# Changing a minibinder against a Verrucomicrobiota NUDIX protein

The target is a NUDIX domain-containing protein from Verrucomicrobiota.

Target sequence: MKRLTEYHGWVRRRGNVLLEQSHQRWRGLWILPRLLSRPLGSEPLHASEFPFTHHRITLEVFGVGEAPVAEESQRWFALDELAATPVPSPHRRALTALLGN

Starting minibinder: NDEEEDEELFRRVKISQITNYRLYRLFRQSRRGEGSPREIYRQAKRIVDRNRSKFTNPEDLESVEIKLRALKRRADQ

All structures and shifts in binding described here are computed predictions, with no measurement to confirm them.

## Lys54Tyr

If Lys54Tyr goes ahead, the starting design is predicted to remain the better binder by far. Lys54, on the binder's third helix, only grazes target Glu66, and with tyrosine there the mutant cannot be placed reliably on the target. A flexible, charged side chain has become a bulky aromatic one, but such a faint contact doesn't explain so large a loss. The starting sequence remains the working design.

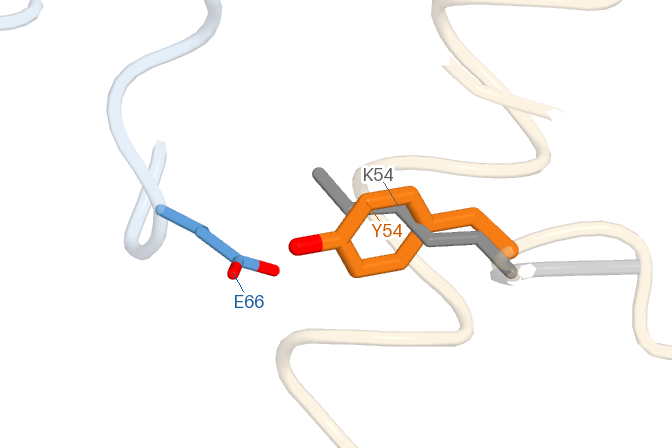
Lys54Tyr overlaid on the earlier pose near target Glu66, with the old side chain gray, the new one orange and the target residue blue. Dashes in these pictures mark polar contacts in a single prediction; only those that persist from model to model count as bonds in the text.

## Gln17Pro + Glu39Asp

Gln17Pro + Glu39Asp is predicted to enhance affinity, and it becomes the working design. On binder helix 2, Gln17 rests against target Leu35 and Pro39 and hydrogen bonds to the backbone of target Ser37. Proline keeps only the Leu35 contact. On helix 3, binder Glu39 sits close to another negative charge, target Glu72, while the shorter aspartate makes no lasting contact.

Less repulsion could explain the gain, as could a rigid, nonpolar proline near the start of a helix, where it is usually well tolerated. This mutant can't separate the two.

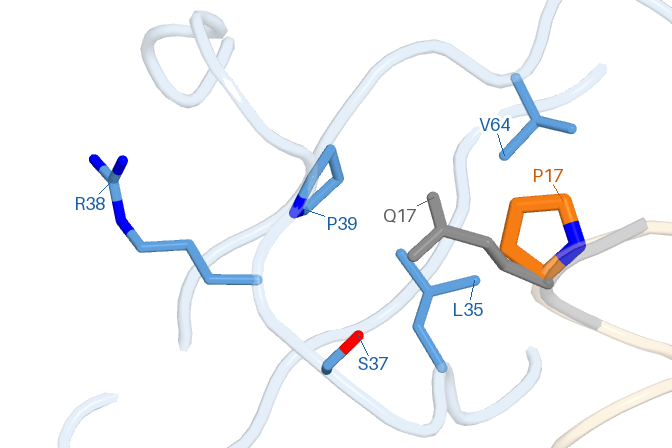
Gln17Pro with target Leu35, Ser37 and Pro39.

## Ile18Glu + Asn20Gln

Ile18Glu + Asn20Gln gives a much worse predicted binder, with no dependable binding pose. Binder Ile18, on helix 2, nestles among target Pro33, Leu35, Val64 and Pro68, whereas binder Asn20 only brushes target Leu36. Glutamate is the likelier culprit, since taking a charge out of water and pressing it onto a hydrophobic patch is costly. The pair is dropped.

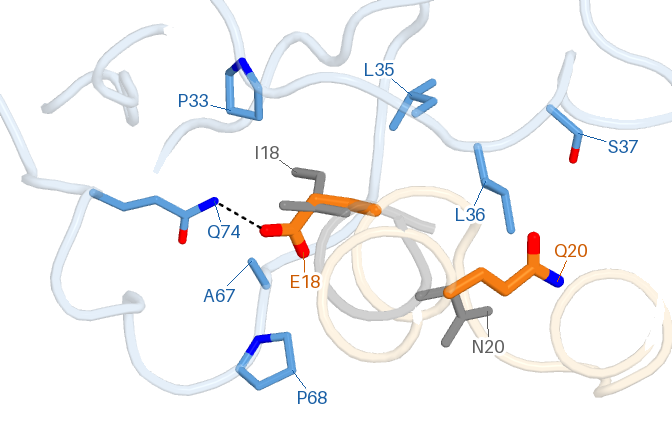
Ile18Glu + Asn20Gln with target Pro33, Leu35, Leu36 and Pro68.

## Phe10Leu + Asn20Gln

As a result of Phe10Leu + Asn20Gln, predicted affinity rises, and both changes join the working design. Position 10 on binder helix 1 hardly reaches target Leu36 with either side chain. At binder position 20, glutamine's extra methylene turns a glancing contact with that leucine into real packing.

That is a plausible source of the gain, though Phe10Leu may contribute. The result also strengthens the case against Ile18Glu in the previous mutant.

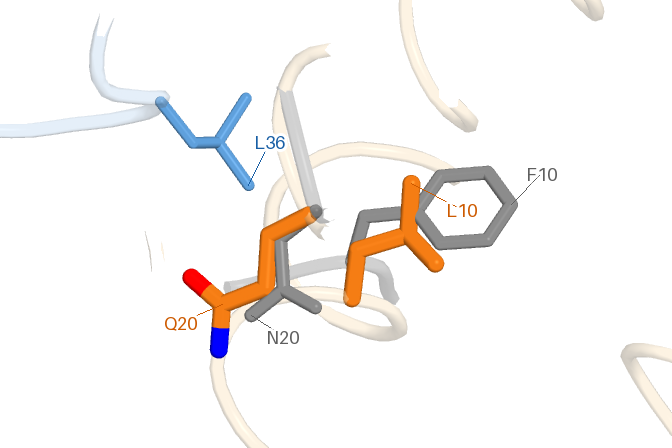
Phe10Leu + Asn20Gln around target Leu36.

## Leu10Ala + Ser16Lys

Computed against the working design, Leu10Ala + Ser16Lys is strongly negative for binding. No convincing complex emerges, although both binder residues are peripheral: Leu10 skims target Leu36, and Ser16, in the loop before helix 2, skims target Val64 and Pro68. Alanine might weaken the binder's own packing, or lysine might crowd a nonpolar surface with a long, charged chain. The contacts don't settle it, and neither change is kept.

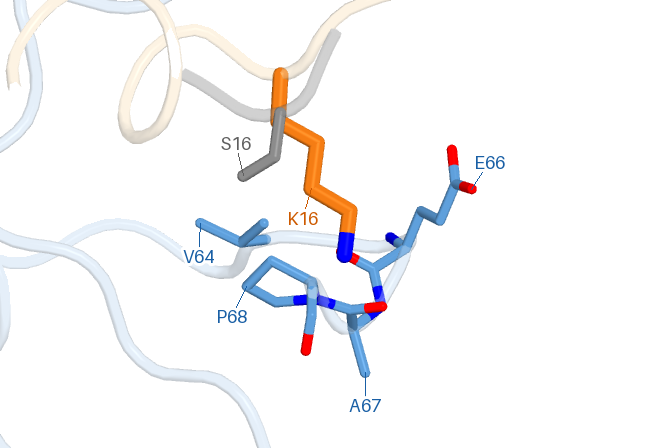
Ser16Lys overlaid on the earlier pose near target Val64, Glu66 and Pro68.

## Arg11His + Arg46Asp

With Arg11His + Arg46Asp, modelled binding comes out weaker, so the working design stands. On binder helix 1, histidine keeps arginine's contact with target Ser37, adds a hydrogen bond to it and reaches target Leu36. On helix 3, aspartate loses Arg46's faint contact with target Glu71, and binder Arg22 also stops packing against that glutamate.

Reversing a charge near an acidic target loop may cost more than histidine adds. A new hydrogen bond is no guarantee of a better design.

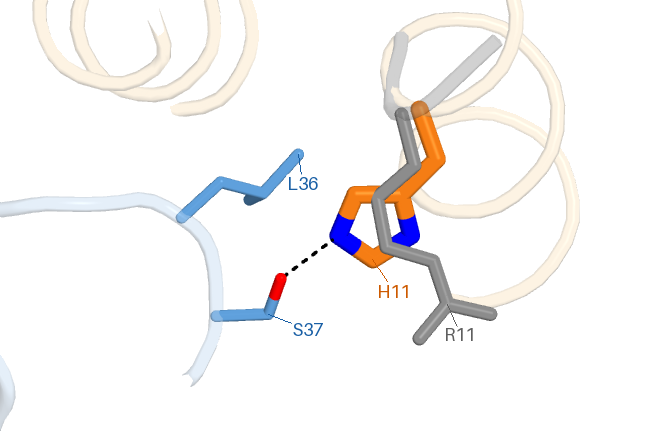
Arg11His beside target Leu36 and Ser37.

## Glu7Lys + Arg22Glu

If Glu7Lys + Arg22Glu is made, the working design is expected to stay far ahead as a binder, so both changes are set aside. Binder Glu7, on helix 1, lies against target Leu36. Binder Arg22, on helix 2, contacts target Glu71 and hydrogen bonds to the backbone of target Glu72.

The mutant has no trustworthy pose. A glutamate side chain cannot donate that hydrogen bond and would face acidic neighbours, which suggests repulsion, although the other charge reversal could matter too.

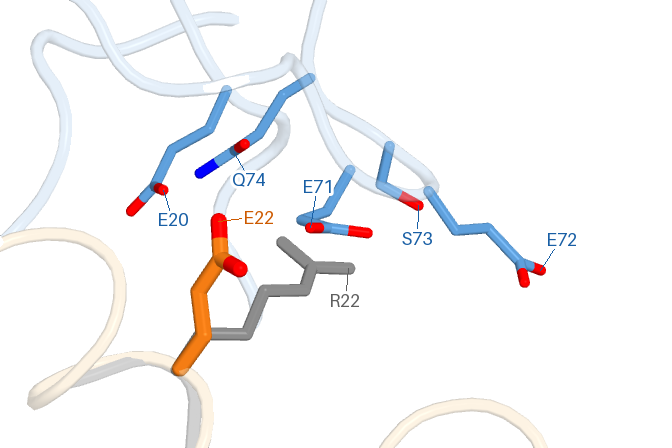
Arg22Glu overlaid on the earlier pose near target Glu20, Glu71 and Glu72.

## Ile18Met + Tyr21Phe

Ile18Met + Tyr21Phe reduces predicted affinity and is not carried forward. Binder Ile18 touches target Pro33, Val64 and Pro68, while methionine touches Pro33 and Leu35, leaving the other side of the patch. A turn along binder helix 2, phenylalanine preserves Tyr21's packing against target Arg34, Leu35 and Leu36 but loses the hydrogen bond to Arg34. Both changes look conservative, yet isoleucine's branched shape, tyrosine's hydroxyl or both seem to matter.

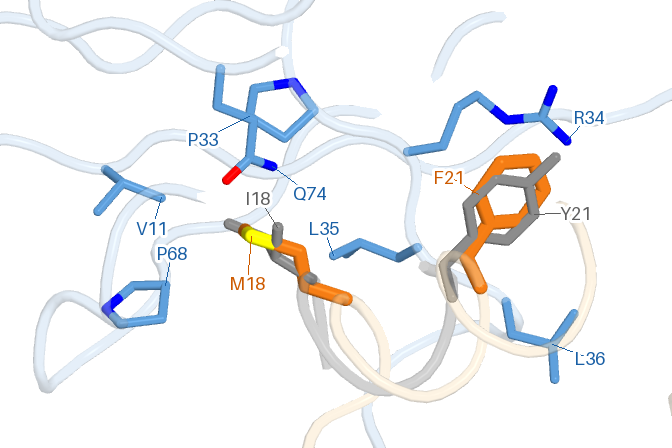
Ile18Met + Tyr21Phe with target Pro33, Arg34, Leu35, Leu36 and Pro68.

## Tyr24Phe + Lys54Asp

Tyr24Phe + Lys54Asp brings essentially no change in predicted binding, and the working design stays as it is. On binder helix 2, phenylalanine covers target Leu36 as Tyr24 does, suggesting that the ring matters more than the hydroxyl here. Binder Asp54 gives up lysine's marginal contact with target Glu66. Unless the two changes cancel, position 54 needs no positive charge, so charge loss alone is unlikely to explain Lys54Tyr.

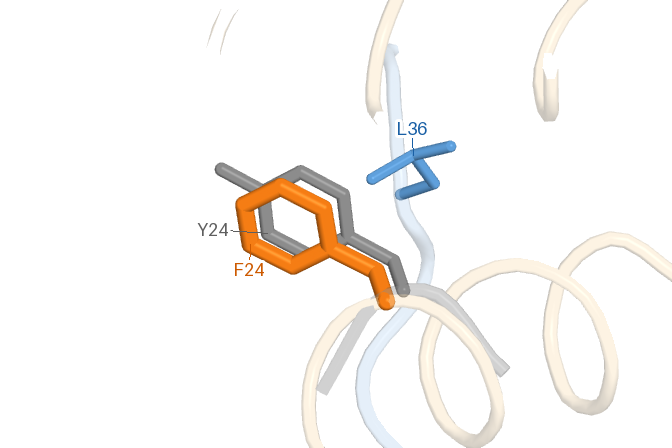
Tyr24Phe beside target Leu36.

## Ser16Ala + Gln20Phe

Following Ser16Ala + Gln20Phe, much of the predicted affinity is lost, and the binder's placement becomes uncertain. In the working design, Ser16 is at the fringe of target Val64 and Pro68, and Gln20 leans on target Leu36. Phenylalanine sounds like a good partner for leucine, but its rigid ring may not fit. Alternatively, the binder's loop may depend on the serine hydroxyl. Neither change is adopted.

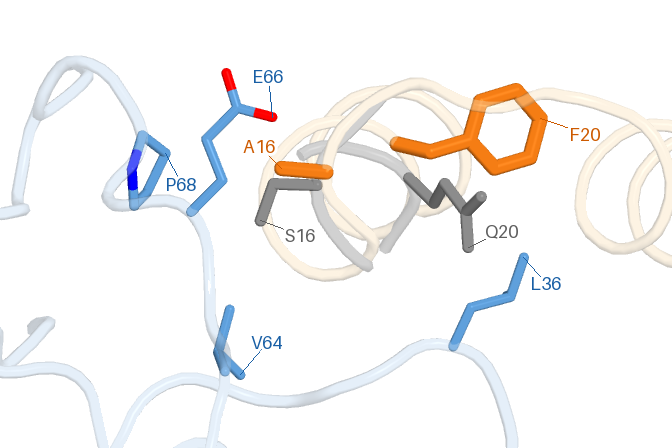
Ser16Ala + Gln20Phe overlaid on the earlier pose with target Leu36, Val64 and Pro68.

## Ile18Arg + Gln43Glu

The computed effect of Ile18Arg + Gln43Glu on binding is sharply negative, and the mutant, which finds no reliable pose, is discarded. Arginine puts a large charged group where binder Ile18 meets the nonpolar target residues Pro33, Val64 and Pro68. On helix 3, binder Gln43 lies against target Glu72, so glutamate there would bring like charges together. Either mismatch could account for the result.

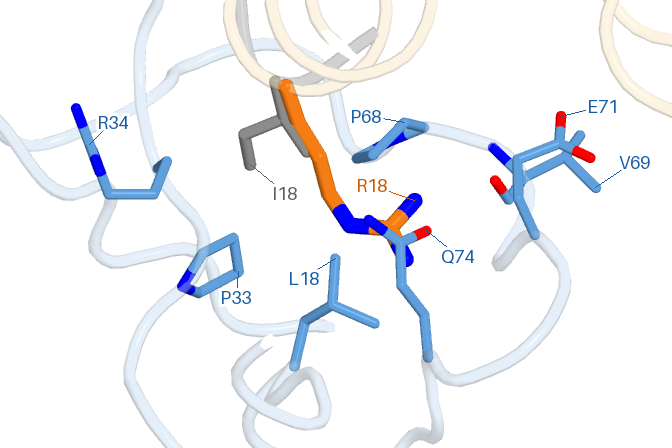
Ile18Arg overlaid on the earlier pose near target Leu18, Pro33 and Pro68.

## Arg22Gln

With Arg22Gln, predicted binding comes out stronger, making this the new working design. Glutamine keeps the contact with target Glu71 and trades arginine's hydrogen bond to the target Glu72 backbone for one to target Glu20. It also packs against target Gln74, while binder Ile18 gains a contact with target Leu18.

Here a single change earns the credit. Arginine looks like the natural partner for an acidic surface, but the smaller, neutral amide appears to fit better and may let helix 2 settle against the target's strands.

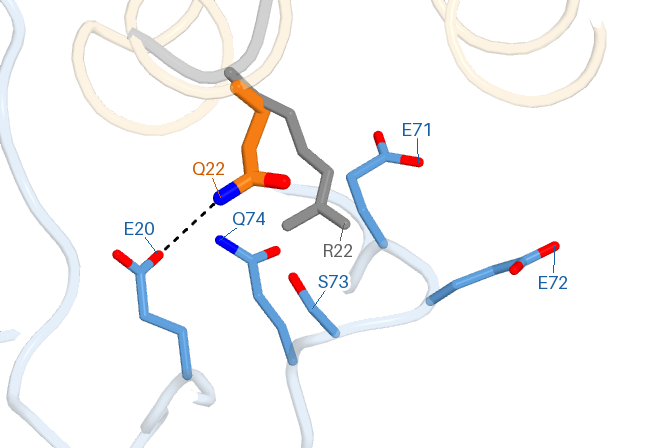
Arg22Gln among target Glu20, Glu71, Glu72 and Gln74.

## Arg11Lys + Gln43Leu

If Arg11Lys + Gln43Leu goes in, the working design is predicted to be the better binder, so it is retained. Binder Arg11 now spans target Leu36 and Ser37, but lysine reaches only Leu36. At binder position 43, leucine contacts target Glu71 instead of Glu72.

The effects spread. Binder Gln22 switches its hydrogen bond from target Glu20 to Gln74 and loses its packing on the latter, and binder Ile18 leaves target Leu18. A new contact from binder Pro17 to target Val64 and a salt bridge from binder Lys54 to target Glu66 apparently don't compensate.

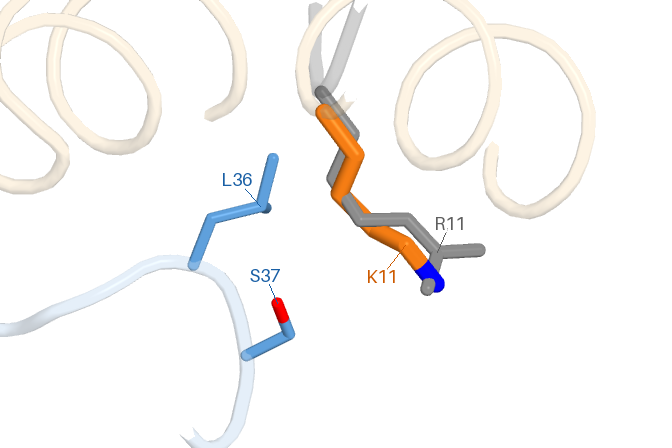
Arg11Lys beside target Leu36 and Ser37.

## Leu10Phe + Pro17Asp

Leu10Phe + Pro17Asp greatly reduces modelled affinity, leaves no well-defined complex and is rejected. Binder Leu10 scarcely meets target Leu36, and earlier working designs accommodate phenylalanine there. Suspicion therefore falls on aspartate, which replaces the nonpolar ring of binder Pro17 with a charge next to target Leu35.

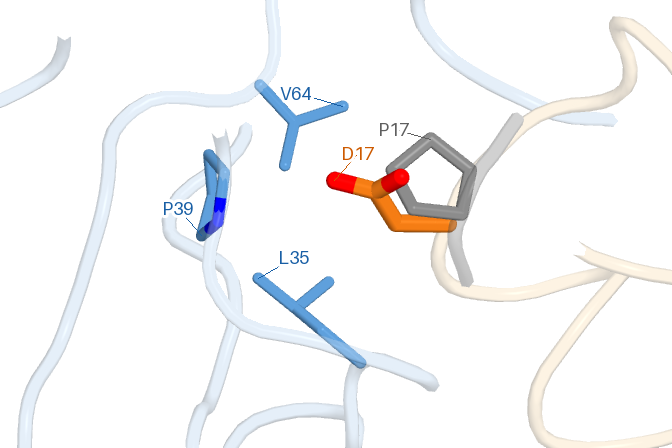
Pro17Asp overlaid on the earlier pose near target Leu35, Pro39 and Val64.

## Thr19Val + Gln22Arg

Thr19Val + Gln22Arg makes a far worse binder in the prediction, and neither change stays. Arginine at binder position 22 returns to the target Glu72 backbone, giving up glutamine's contacts with target Glu20, Glu71 and Gln74. Binder Ile18 loses target Leu18, while binder Lys54 gains a salt bridge to target Glu66.

Undoing Arg22Gln probably explains part of the drop. Valine may add to it: binder Thr19, on helix 2, lightly touches target Pro68 and Glu71, and valine keeps only the former.

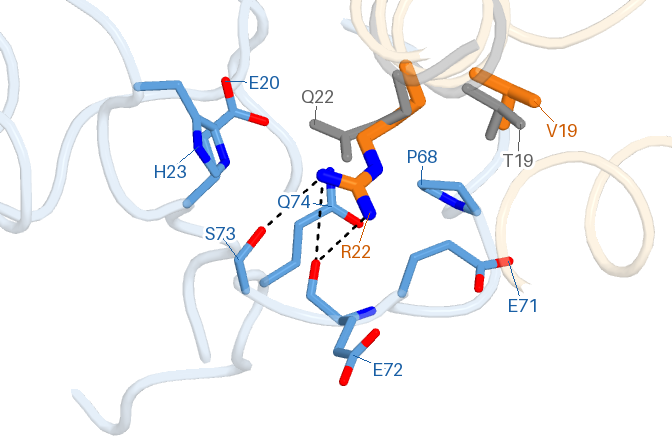
Thr19Val + Gln22Arg with target Glu20, Pro68, Glu71, Glu72 and Gln74.

## Pro17Ile

As a result of Pro17Ile, predicted affinity falls steeply, so proline stays. Binder Pro17 sits against target Leu35, and isoleucine ought to suit that neighbour chemically, yet the mutant has no credible pose. Being hydrophobic is evidently not enough. Proline's compact shape or its restraint on the backbone may be what this position needs.

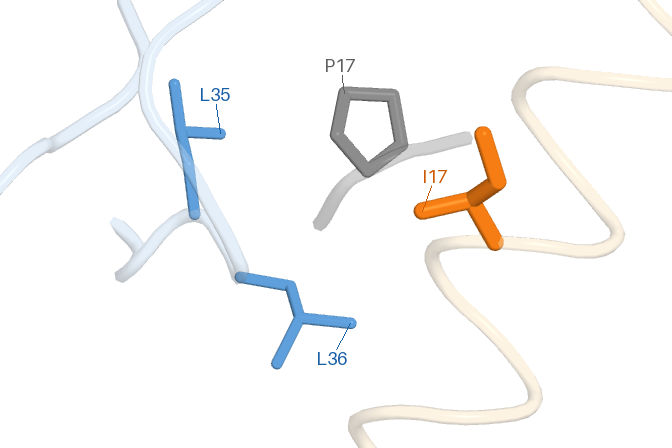
Pro17Ile overlaid on the earlier pose beside target Leu35 and Leu36.

## Tyr24Arg + Arg28Lys

Compared with the working design, Tyr24Arg + Arg28Lys is computed to be very unfavorable for binding, with no clear way to sit on the target. Binder Tyr24 covers target Leu36, whereas Arg28, further along helix 2, only just reaches target Gln24. Since phenylalanine appears acceptable at binder position 24, exchanging the ring for a charged group is the likelier cause. Both changes are left behind.

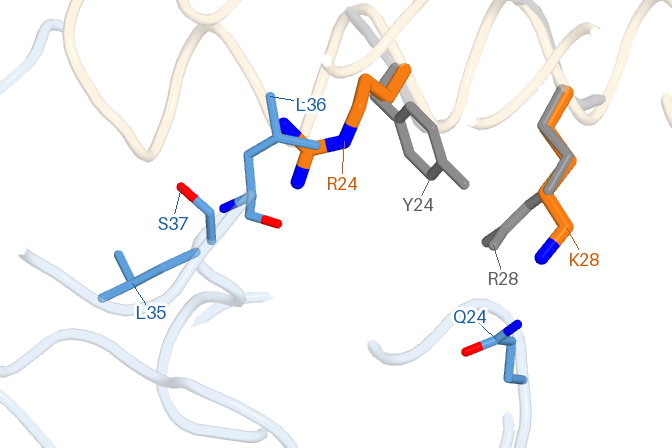
Tyr24Arg + Arg28Lys overlaid on the earlier pose with target Gln24 and Leu36.

## Pro17Asp

With Pro17Asp alone, predicted binding comes out much weaker, and the working design is unchanged. Proline's packing against target Leu35 gives way to an uncertain pose. Aspartate is thus enough to cause a loss like that of Leu10Phe + Pro17Asp. Because isoleucine also fares badly, losing proline's geometry is a more complete explanation than charge alone, although the starting glutamine, with its hydrogen bond, does support a pose.

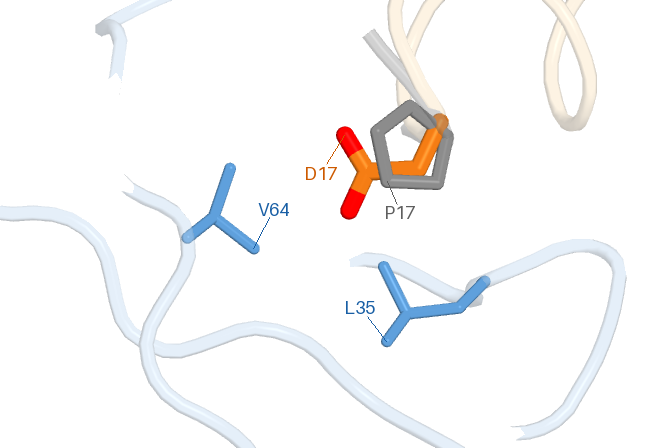
Pro17Asp overlaid on the earlier pose near target Leu35 and Val64.

## The final design and what this target wants

The best design carries Phe10Leu + Gln17Pro + Asn20Gln + Arg22Gln + Glu39Asp. It is predicted to bind far better than the starting design, and its interface is modelled with confidence.

Final sequence: NDEEEDEELLRRVKISPITQYQLYRLFRQSRRGEGSPRDIYRQAKRIVDRNRSKFTNPEDLESVEIKLRALKRRADQ

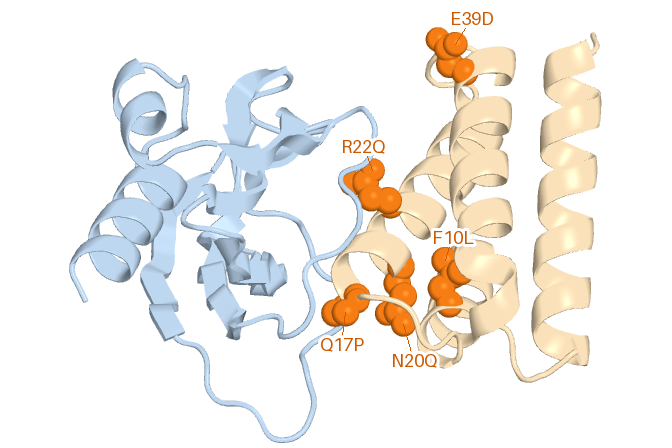
The final complex, with the target pale blue, the binder pale orange and the side chains that differ from the start as orange spheres.

The predictions favor an interface built around binder helix 2. Position 18 suits a branched hydrophobic side chain, with isoleucine reaching target Leu18, Pro33, Leu35, Val64 and Pro68. Proline is the preferred residue among those tried at 17. Binder Tyr21 offers a ring to target residues 34 to 36 and a hydrogen bond to target Arg34. Target Leu36 is best met by glutamine at binder position 20 and an aromatic ring at 24, supported by Glu7 and Arg11 from helix 1.

On the polar side, the predictions favor a neutral glutamine at binder position 22, hydrogen bonded to target Glu20. Binder Arg42 and Arg50 form salt bridges with target Glu72 and Glu71, respectively, binder Ile47 rests on that same Glu71, and binder Arg25 hydrogen bonds to target His23, though no mutant tests these positions.

The clearest things to avoid in the binder are aspartate or isoleucine at 17 and tyrosine at 54. Paired changes also argue, less directly, against charge at 18 or 24, bulky replacements at 16 or 20, and new acidic residues facing target Glu20, Glu71 and Glu72.